The starting design was a 94-residue minibinder that laid two helices and their connecting loop across the β-strands of its target, a YadA C-terminal domain-containing protein from Sphingosinicella sp. CPCC 101087.

Target sequence: TDGVNVQQLNDGLASTLASAKEYTDQALASLHFDLTDLRRDANAGVAGALAAAGLPQAFEPGRGMIAFGAGTFQGQSAFALGLSRVMDDGRTVVRAGVTYDTQERAGANVGVGWSF

Starting binder sequence: SSEEMNEIVDLLIELVALTIGAPNPIKAVIVLMVAAAYAAQMYLNGDDSDDSKKKVLDILKKAIKAYKKYMKGASKEAKKKFEKIAKKLKKIVQ

Co-folded model of the target and the binder:
């Protein structure tokens, strides 16, 4: 009854609003970090793809190659390892590769082709 | 020899192919890169000493062990294929 006056209600409302604002601010900051992390991860993935795209491959019949590459994109980087073989027929090429980026993610690729 | 390097490259290509669609095999990728680098260095330097072969074999065994951990959740068929590849790799380097 009279033990809760207008000042006590106003203080309670102000405290509640401040807590809600703090929670909202913390949630928005967390979302911002999540979006920044996603962008960094995406950029690192592109760097990995660029690193893989830059790998040379074996070109002589019956020969293989171990190759290394690097890529960079929007402040992120990656290294790539490529393995390839040209079959004895000189027409069939098999390749595989792996990538490792600055966000500590790895990727892999395989391919086969026939020249004519 | 260049034939041995070709066989190792072929088997490593098969190992990478087994990782397509698998969980992130980051440790296996790192150990694979190290094993490939040491094998390439041995070939380029013409080093066929027993000590160098043992070092490559030890690194290769570590790579195989790392891949085995990632294969725990794999299908029965993928595990069989991995074990065949691992056996062949060990035989070549001995």
């Amino acid at each position: 009854t009279d033990g809760v006056n207008v000042q006590q209600l106003n203080d309670g409302l102000a405290s509640t609003l401040a807590s809600a604002k703090e929670y909202t601010d913390q949630a928005l900051a967390s979302l911002h970090f999540d979006l920044t992390d996603l962008r960094r991860d995406a950029n690192a993935g592109v760097a990995g793809a660029l690193a893989a795209a830059g790998l040379p491959q074996a070109f002589e019949p019956g020969r293989g190659m171990i190759a290394f590459g690097a890529g960079t994109f929007q402040g992120q980087s990656a290294f790539a390892l490529g393995l390839s073989r040209v079959m004895d027929d000189g027409r069939t090429v098999v390749r595989a590769g792996v990538t490792y980026d600055t966000q500590e993610r790895a990727g892999a690729n395989v391919g086969v082709g026939w020249s004519f | 020899s260049s034939e041995e390097m070709n066989e190792i490259v072929d088997l490593l290509i098969e190992l990478v192919a087994l990782t397509i669609g698998a969980p992130n095999p980051i440790k296996a990728v790192i150990v694979l890169m190290v094993a490939a680098a040491y094998a390439a260095q041995m070939y380029l330097n013409g080093d066929d000493s027993d000590d160098s072969k043992k070092k490559v074999l030890d690194i290769l065994k570590k790579a195989i062990k790392a891949y085995k951990k990632y294969m725990k959740g794999a299908s029965k068929e993928a595990k069989k294929k991995f074990e065949k590849i691992a056996k062949k790799l060990k035989k070549i380097v001995q």

Helix 1 covered a hydrophobic strip including target I66, L83 and A96, with binder D10 forming a salt bridge to target R85. Helix 2 lay over target L81, V98 and Y100. All structures and binding outcomes here come from computation rather than experiment. Each variant was built on and compared with the working design, the best so far, and replaced it only by ranking better.

## Variant 1: A40G

A40G was predicted to impair binding. In helix 2, alanine had grazed target I66, whereas glycine made no lasting contact. Losing the methyl group probably cost both hydrophobic burial and helix stability.

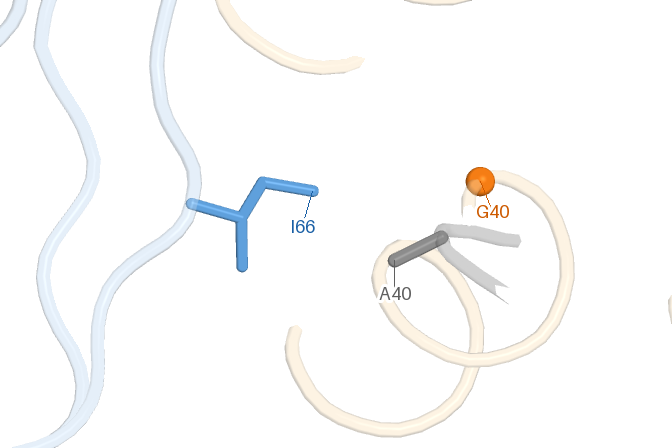
A40G beside target I66, with the old side chain in gray, the new residue in orange and the target in blue. Throughout, dashed lines are the polar contacts of just the one model drawn; some don't hold up in repeat predictions, and the text doesn't count them.

## Variant 2: D10P+I20T

D10P+I20T ranked better and became the working design. Proline gave up the salt bridge to target R85, and the smaller loop threonine kept target A108 but left N109 and V110. The binder shifted: its N6 and V9 lost some contacts, but V9 reached target L83 and binder N24 hydrogen-bonded to the backbone of target E104 and A106. This repositioning may have outweighed the losses.

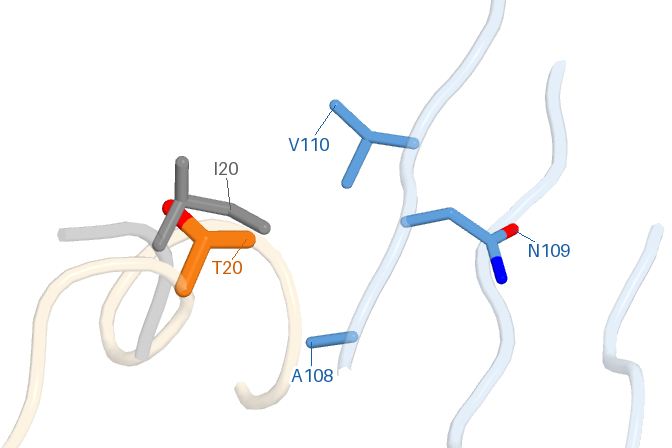
I20T near target A108, N109 and V110.

## Variant 3: A17S+K27R

A17S+K27R was computed to be unfavorable. Serine, like alanine, only brushed target V110, while arginine stayed against target A106 and added a hydrogen bond to its backbone. These contacts do not explain the decline.

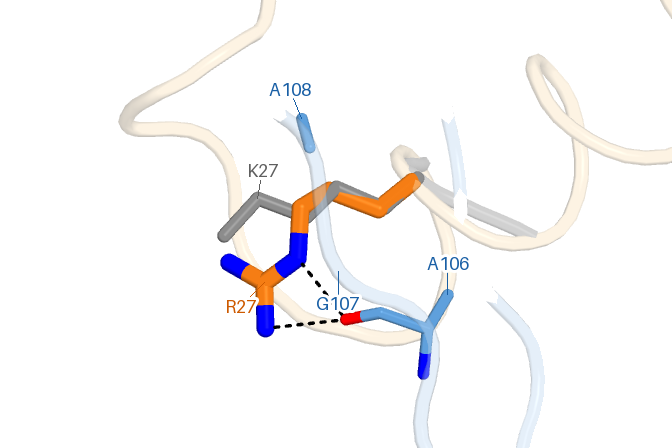
K27R alongside target A106, G107 and A108.

## Variant 4: L11D+A28M

L11D+A28M was predicted to be beneficial and was carried forward. Position 11 had no lasting target contact in either form. At position 28, alanine had skimmed target A106, whereas the longer methionine reached Y100, whose aromatic ring suits a sulfur-containing side chain. That contact plausibly helped, though binder S2 and N6 also gained hydrogen bonds to target R63 and R85, respectively.

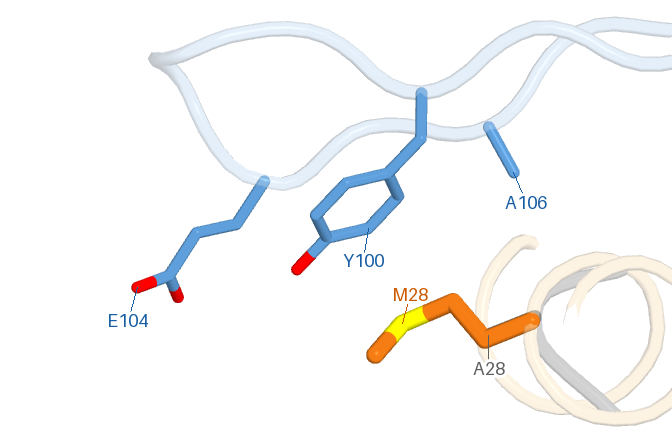
A28M among target Y100, E104 and A106.

## Variant 5: E3F+V16G

E3F+V16G ranked far worse, and the binder could not be placed reliably. E3 had formed a salt bridge with target R63, and V16 had covered target A96 and V98. Removing either the charge or the hydrophobic side chain could have been responsible.

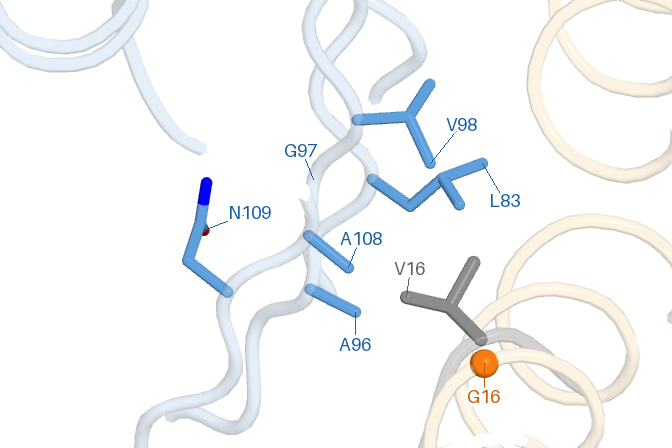
V16G overlaid on the earlier pose, near target A96, G97 and V98.

## Variant 6: M5T+T20E

M5T+T20E was predicted to be strongly deleterious. Position 5 still grazed target I66, position 20 still met target A108, and binder Y38 gained target A67, so the contacts offer little explanation. Holding a charged glutamate against a nonpolar surface may have been costly.

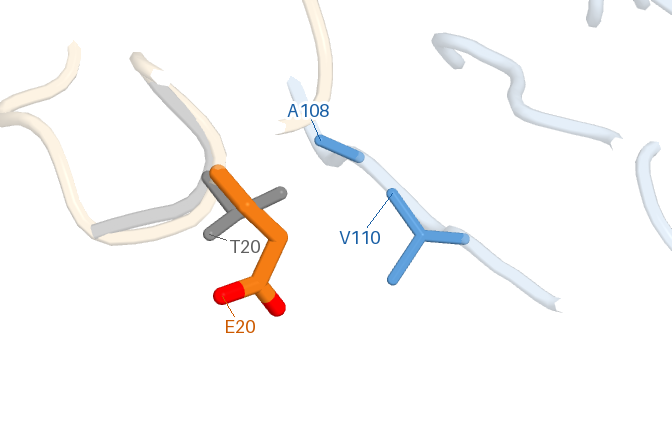
T20E beside target A108 and V110.

## Variant 7: M5R+N24W

M5R+N24W was computed to be highly unfavorable, leaving the binding mode uncertain. M5 had only brushed target I66, but N24 had hydrogen-bonded to the backbone of target E104 and A106. Bulky tryptophan probably could not reproduce those bonds, although the arginine may also have contributed.

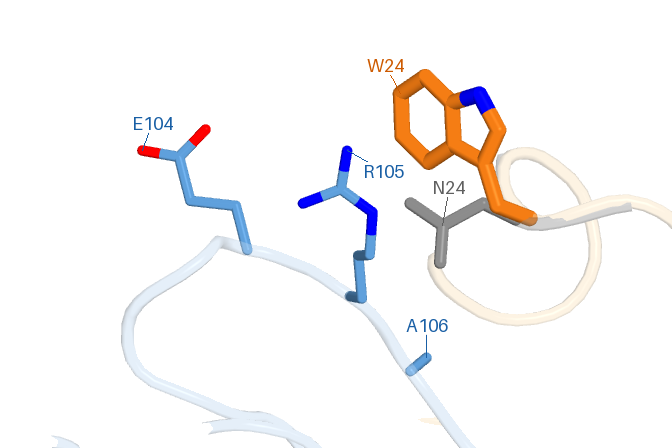
N24W superimposed on the earlier pose, with target E104, R105 and A106.

## Variant 8: V31R+V34F

V31R+V34F was predicted to impair binding severely, and no reliable complex emerged. V31 had rested against target F79 and V98, and V34 against target L81, L83 and V98. This hydrophobic patch presumably could not accommodate the charge, the large ring, or both.

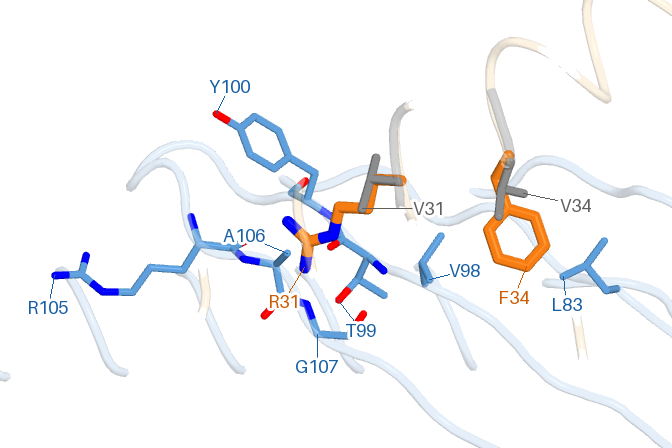
V31R+V34F laid onto the earlier pose, near target L83, V98 and Y100.

## Variant 9: I13R+A35Q

I13R+A35Q ranked much worse, with no dependable placement. I13 had nestled among target L83, S84, V94 and A96, while A35 had skimmed target L81. Burying arginine in that largely nonpolar site is a likely cause, though it was not tested alone.

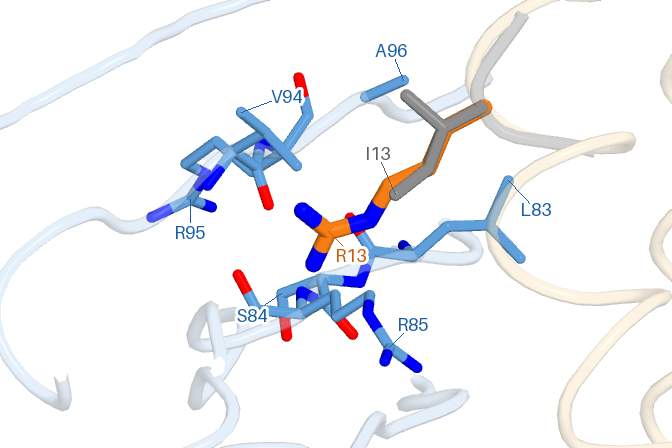
I13R overlaid on the earlier pose, among target L83, S84, V94 and A96.

## Variant 10: N6W+T20F

N6W+T20F was computed to be strongly unfavorable. Tryptophan lay against target G62, R63 and R85 but lacked the hydrogen bonds N6 had made to target G64 and R85. Phenylalanine extended the loop's contact from target A108 to N109 and V110. Binder I13 and V16 lost target V94 and V98, respectively, suggesting that the added bulk disturbed the seating of helix 1.

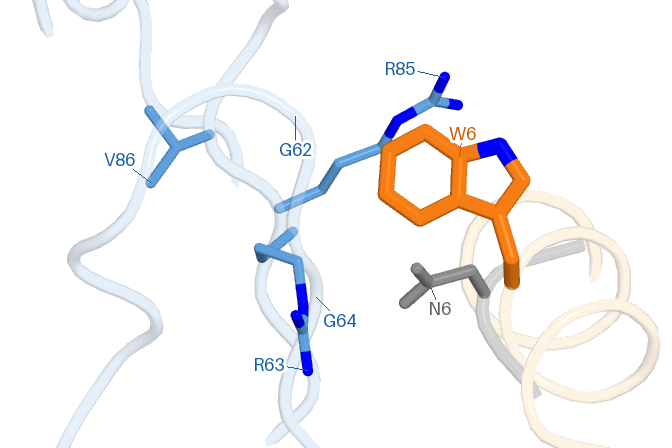
N6W against target G62, R63, G64 and R85.

## Variant 11: I13M+V31H

For I13M+V31H, the predicted effect was highly deleterious. Methionine kept isoleucine's contacts and added target R95. Histidine retained target V98 but exchanged F79 for L81 and T99, and binder S2 and N6 lost hydrogen bonds to target R63 and R85. A polar ring may have suited the hydrophobic patch poorly.

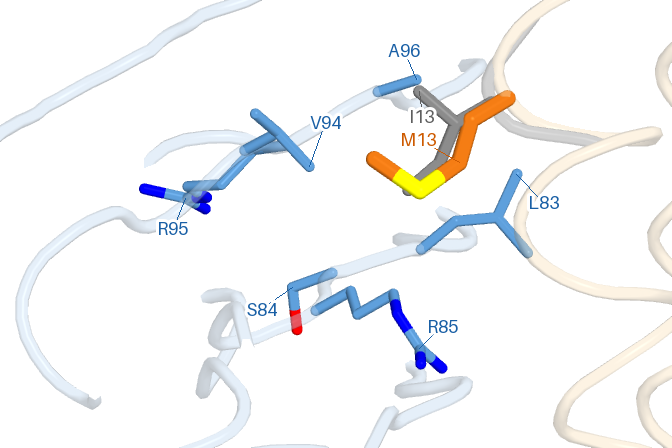
I13M among target L83, V94, R95 and A96.

## Variant 12: P10D

P10D was predicted to improve binding and entered the working design. Proline had simply leaned on target R85, whereas aspartate restored the salt bridge and probably favored a more regular helix. Binder N6 and V9 gained packing contacts, although S2 and N6 lost hydrogen bonds. In hindsight, variant 2 may have advanced despite its proline.

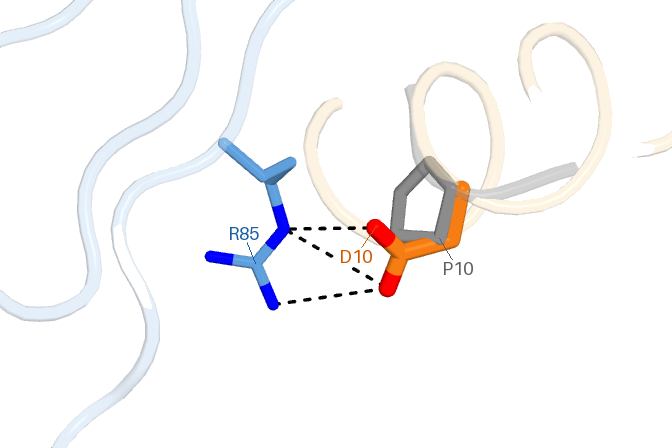
P10D facing target R85.

## Variant 13: L12I+V34L

L12I+V34L ranked worse. Position 12 still met target L83, and position 34 still met target L81, L83 and V98. Amid gains elsewhere, binder V16 lost target V98 and binder Q41 lost its hydrogen bond to the backbone of target I66. Shape therefore appeared to matter even when hydrophobicity was conserved.

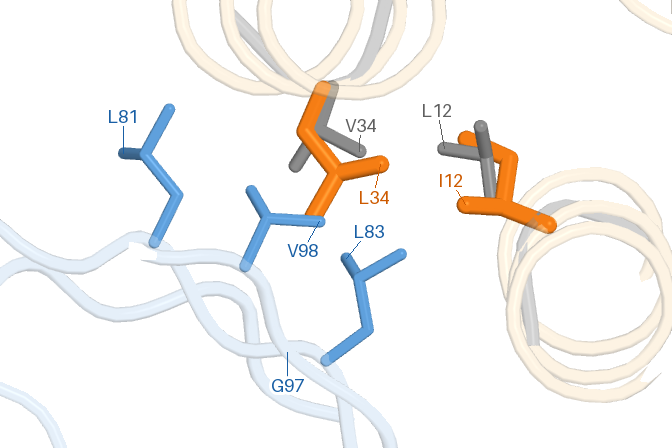
L12I+V34L over target L81, L83 and V98.

## Variant 14: L12D

L12D was predicted to be severely deleterious, and the binder's position became uncertain. Leucine had covered target L83. The shorter, charged aspartate would remove that hydrophobic contact and be costly to bury, which probably explains the loss.

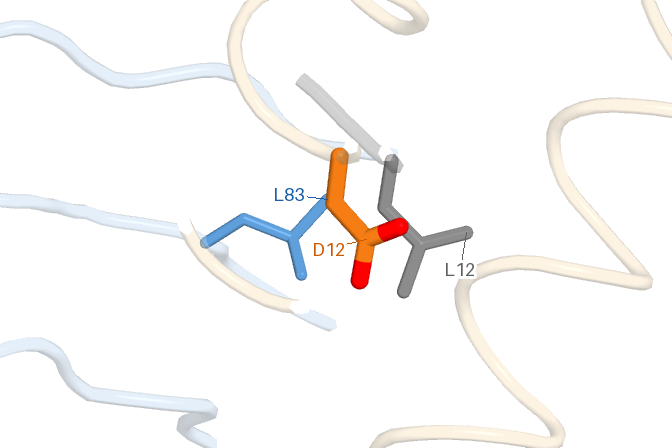
L12D superimposed on the earlier pose, beside target L83.

## Variant 15: V16M+V31I

V16M+V31I ranked far worse. Methionine spread beyond target A96 and V98 to L83 and G97, while isoleucine kept target V98 but lost F79. Binder V9, V34 and Y38 also lost hydrophobic contacts, as though the larger side chains crowded a closely fitted surface.

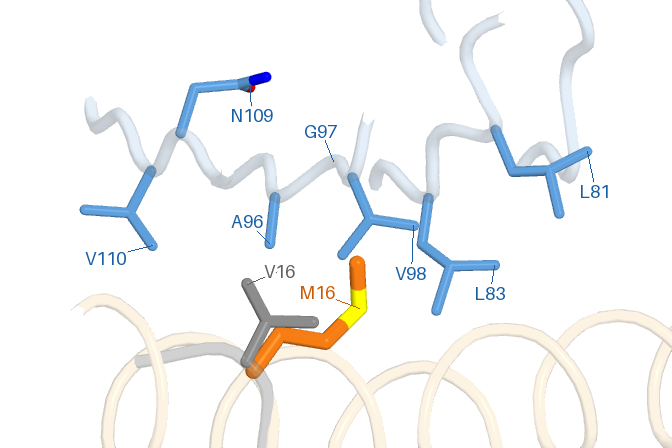
V16M over target L83, A96, G97 and V98.

## Variant 16: N6S+M28D

N6S+M28D was computed to be unfavorable. The shorter serine lost asparagine's hydrogen bonds to the backbone of target G62 and G64, and aspartate only grazed target Y100, where methionine had packed. Binder N24 and Q41 also lost their bonds to the target backbone, so both helices appeared less well anchored.

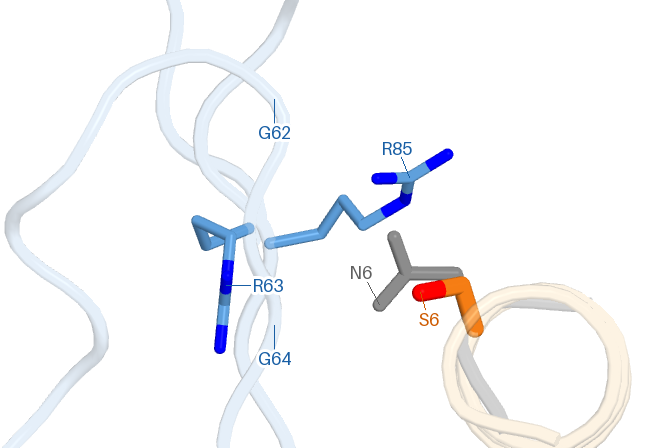
N6S near target G62, G64 and R85.

## Variant 17: A17G

A17G was predicted to be neutral and was not retained. Both residues made only glancing contact with target V110, suggesting that this methyl group contributed little.

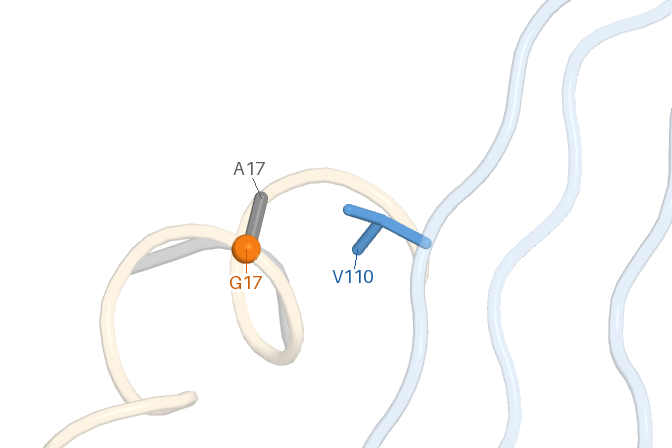
A17G beside target V110.

## Variant 18: D10A+A37P

D10A+A37P was predicted to impair binding greatly and yielded no trustworthy complex. D10 had paired with target R85, and A37 had brushed target I66. Because earlier working designs had managed without that salt bridge, disruption of helix 2 by proline seems the likelier cause.

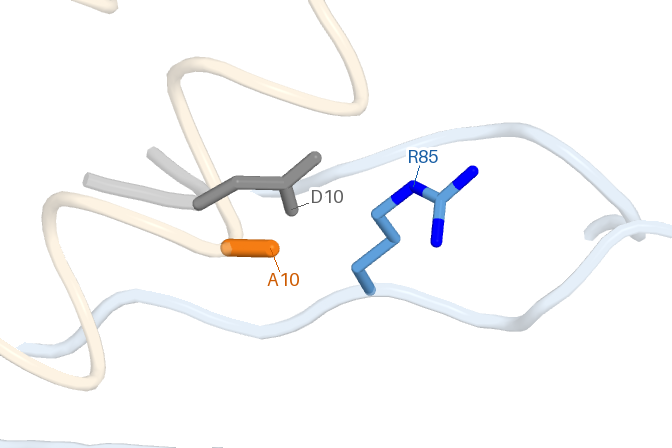
D10A laid onto the earlier pose, facing target R85.

## Variant 19: V9I

V9I ranked about the same and was not adopted. Isoleucine kept valine's contacts with target I66, L83 and R85 and added G64 and M65, while binder I13 lost target S84. The site apparently had room for the extra carbon but did not reward it.

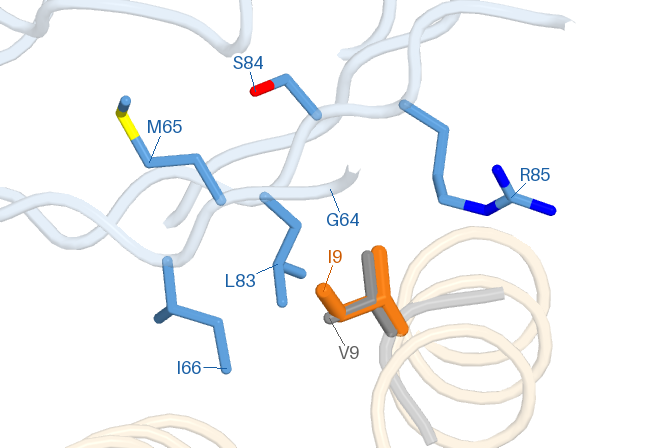
V9I among target G64, M65, I66, L83 and R85.

## The final design

Variant 12 was the best overall and ranked far better than the starting design, from which it differed by L11D+I20T+A28M.

Final binder sequence: SSEEMNEIVDDLIELVALTTGAPNPIKMVIVLMVAAAYAAQMYLNGDDSDDSKKKVLDILKKAIKAYKKYMKGASKEAKKKFEKIAKKLKKIVQ

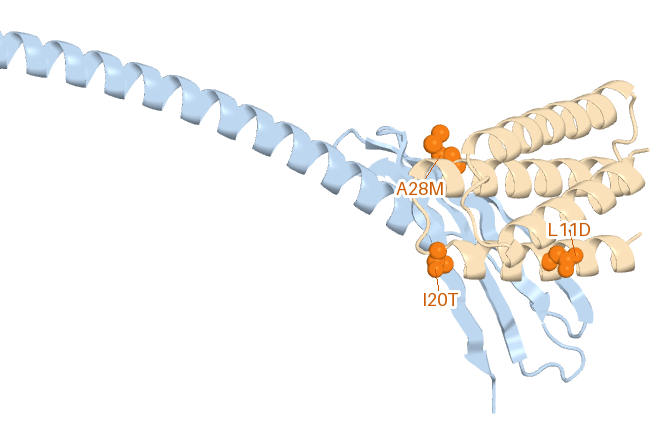
The final complex, with the target in pale blue, the binder in pale orange and the side chains changed from the start as orange spheres.

In the confidently predicted final interface, helix 2 engaged through N24, K27, M28, V31, V34, Y38 and Q41, replacing the original face of I26, V29, I30, M33 and A36.

The predictions favored a closely fitted aliphatic core, with binder V9, L12, I13, V16, V31 and V34 covering target I66, F79, L81, L83, A96 and V98. Around it, they favored amides at binder positions 6, 24 and 41 to hydrogen-bond with the target backbone, and aspartate at 10 to pair with target R85. Methionine at 28 against target Y100 and threonine at 20 against target A108 also accompanied gains, though neither was tested alone.

Binder positions 9 and 17 tolerated small changes. The predictions argued against aspartate at 12 and glycine at 40 and, less directly through paired substitutions, against charge or extra bulk elsewhere in the core, large rings in place of the asparagines, and proline within helix 2.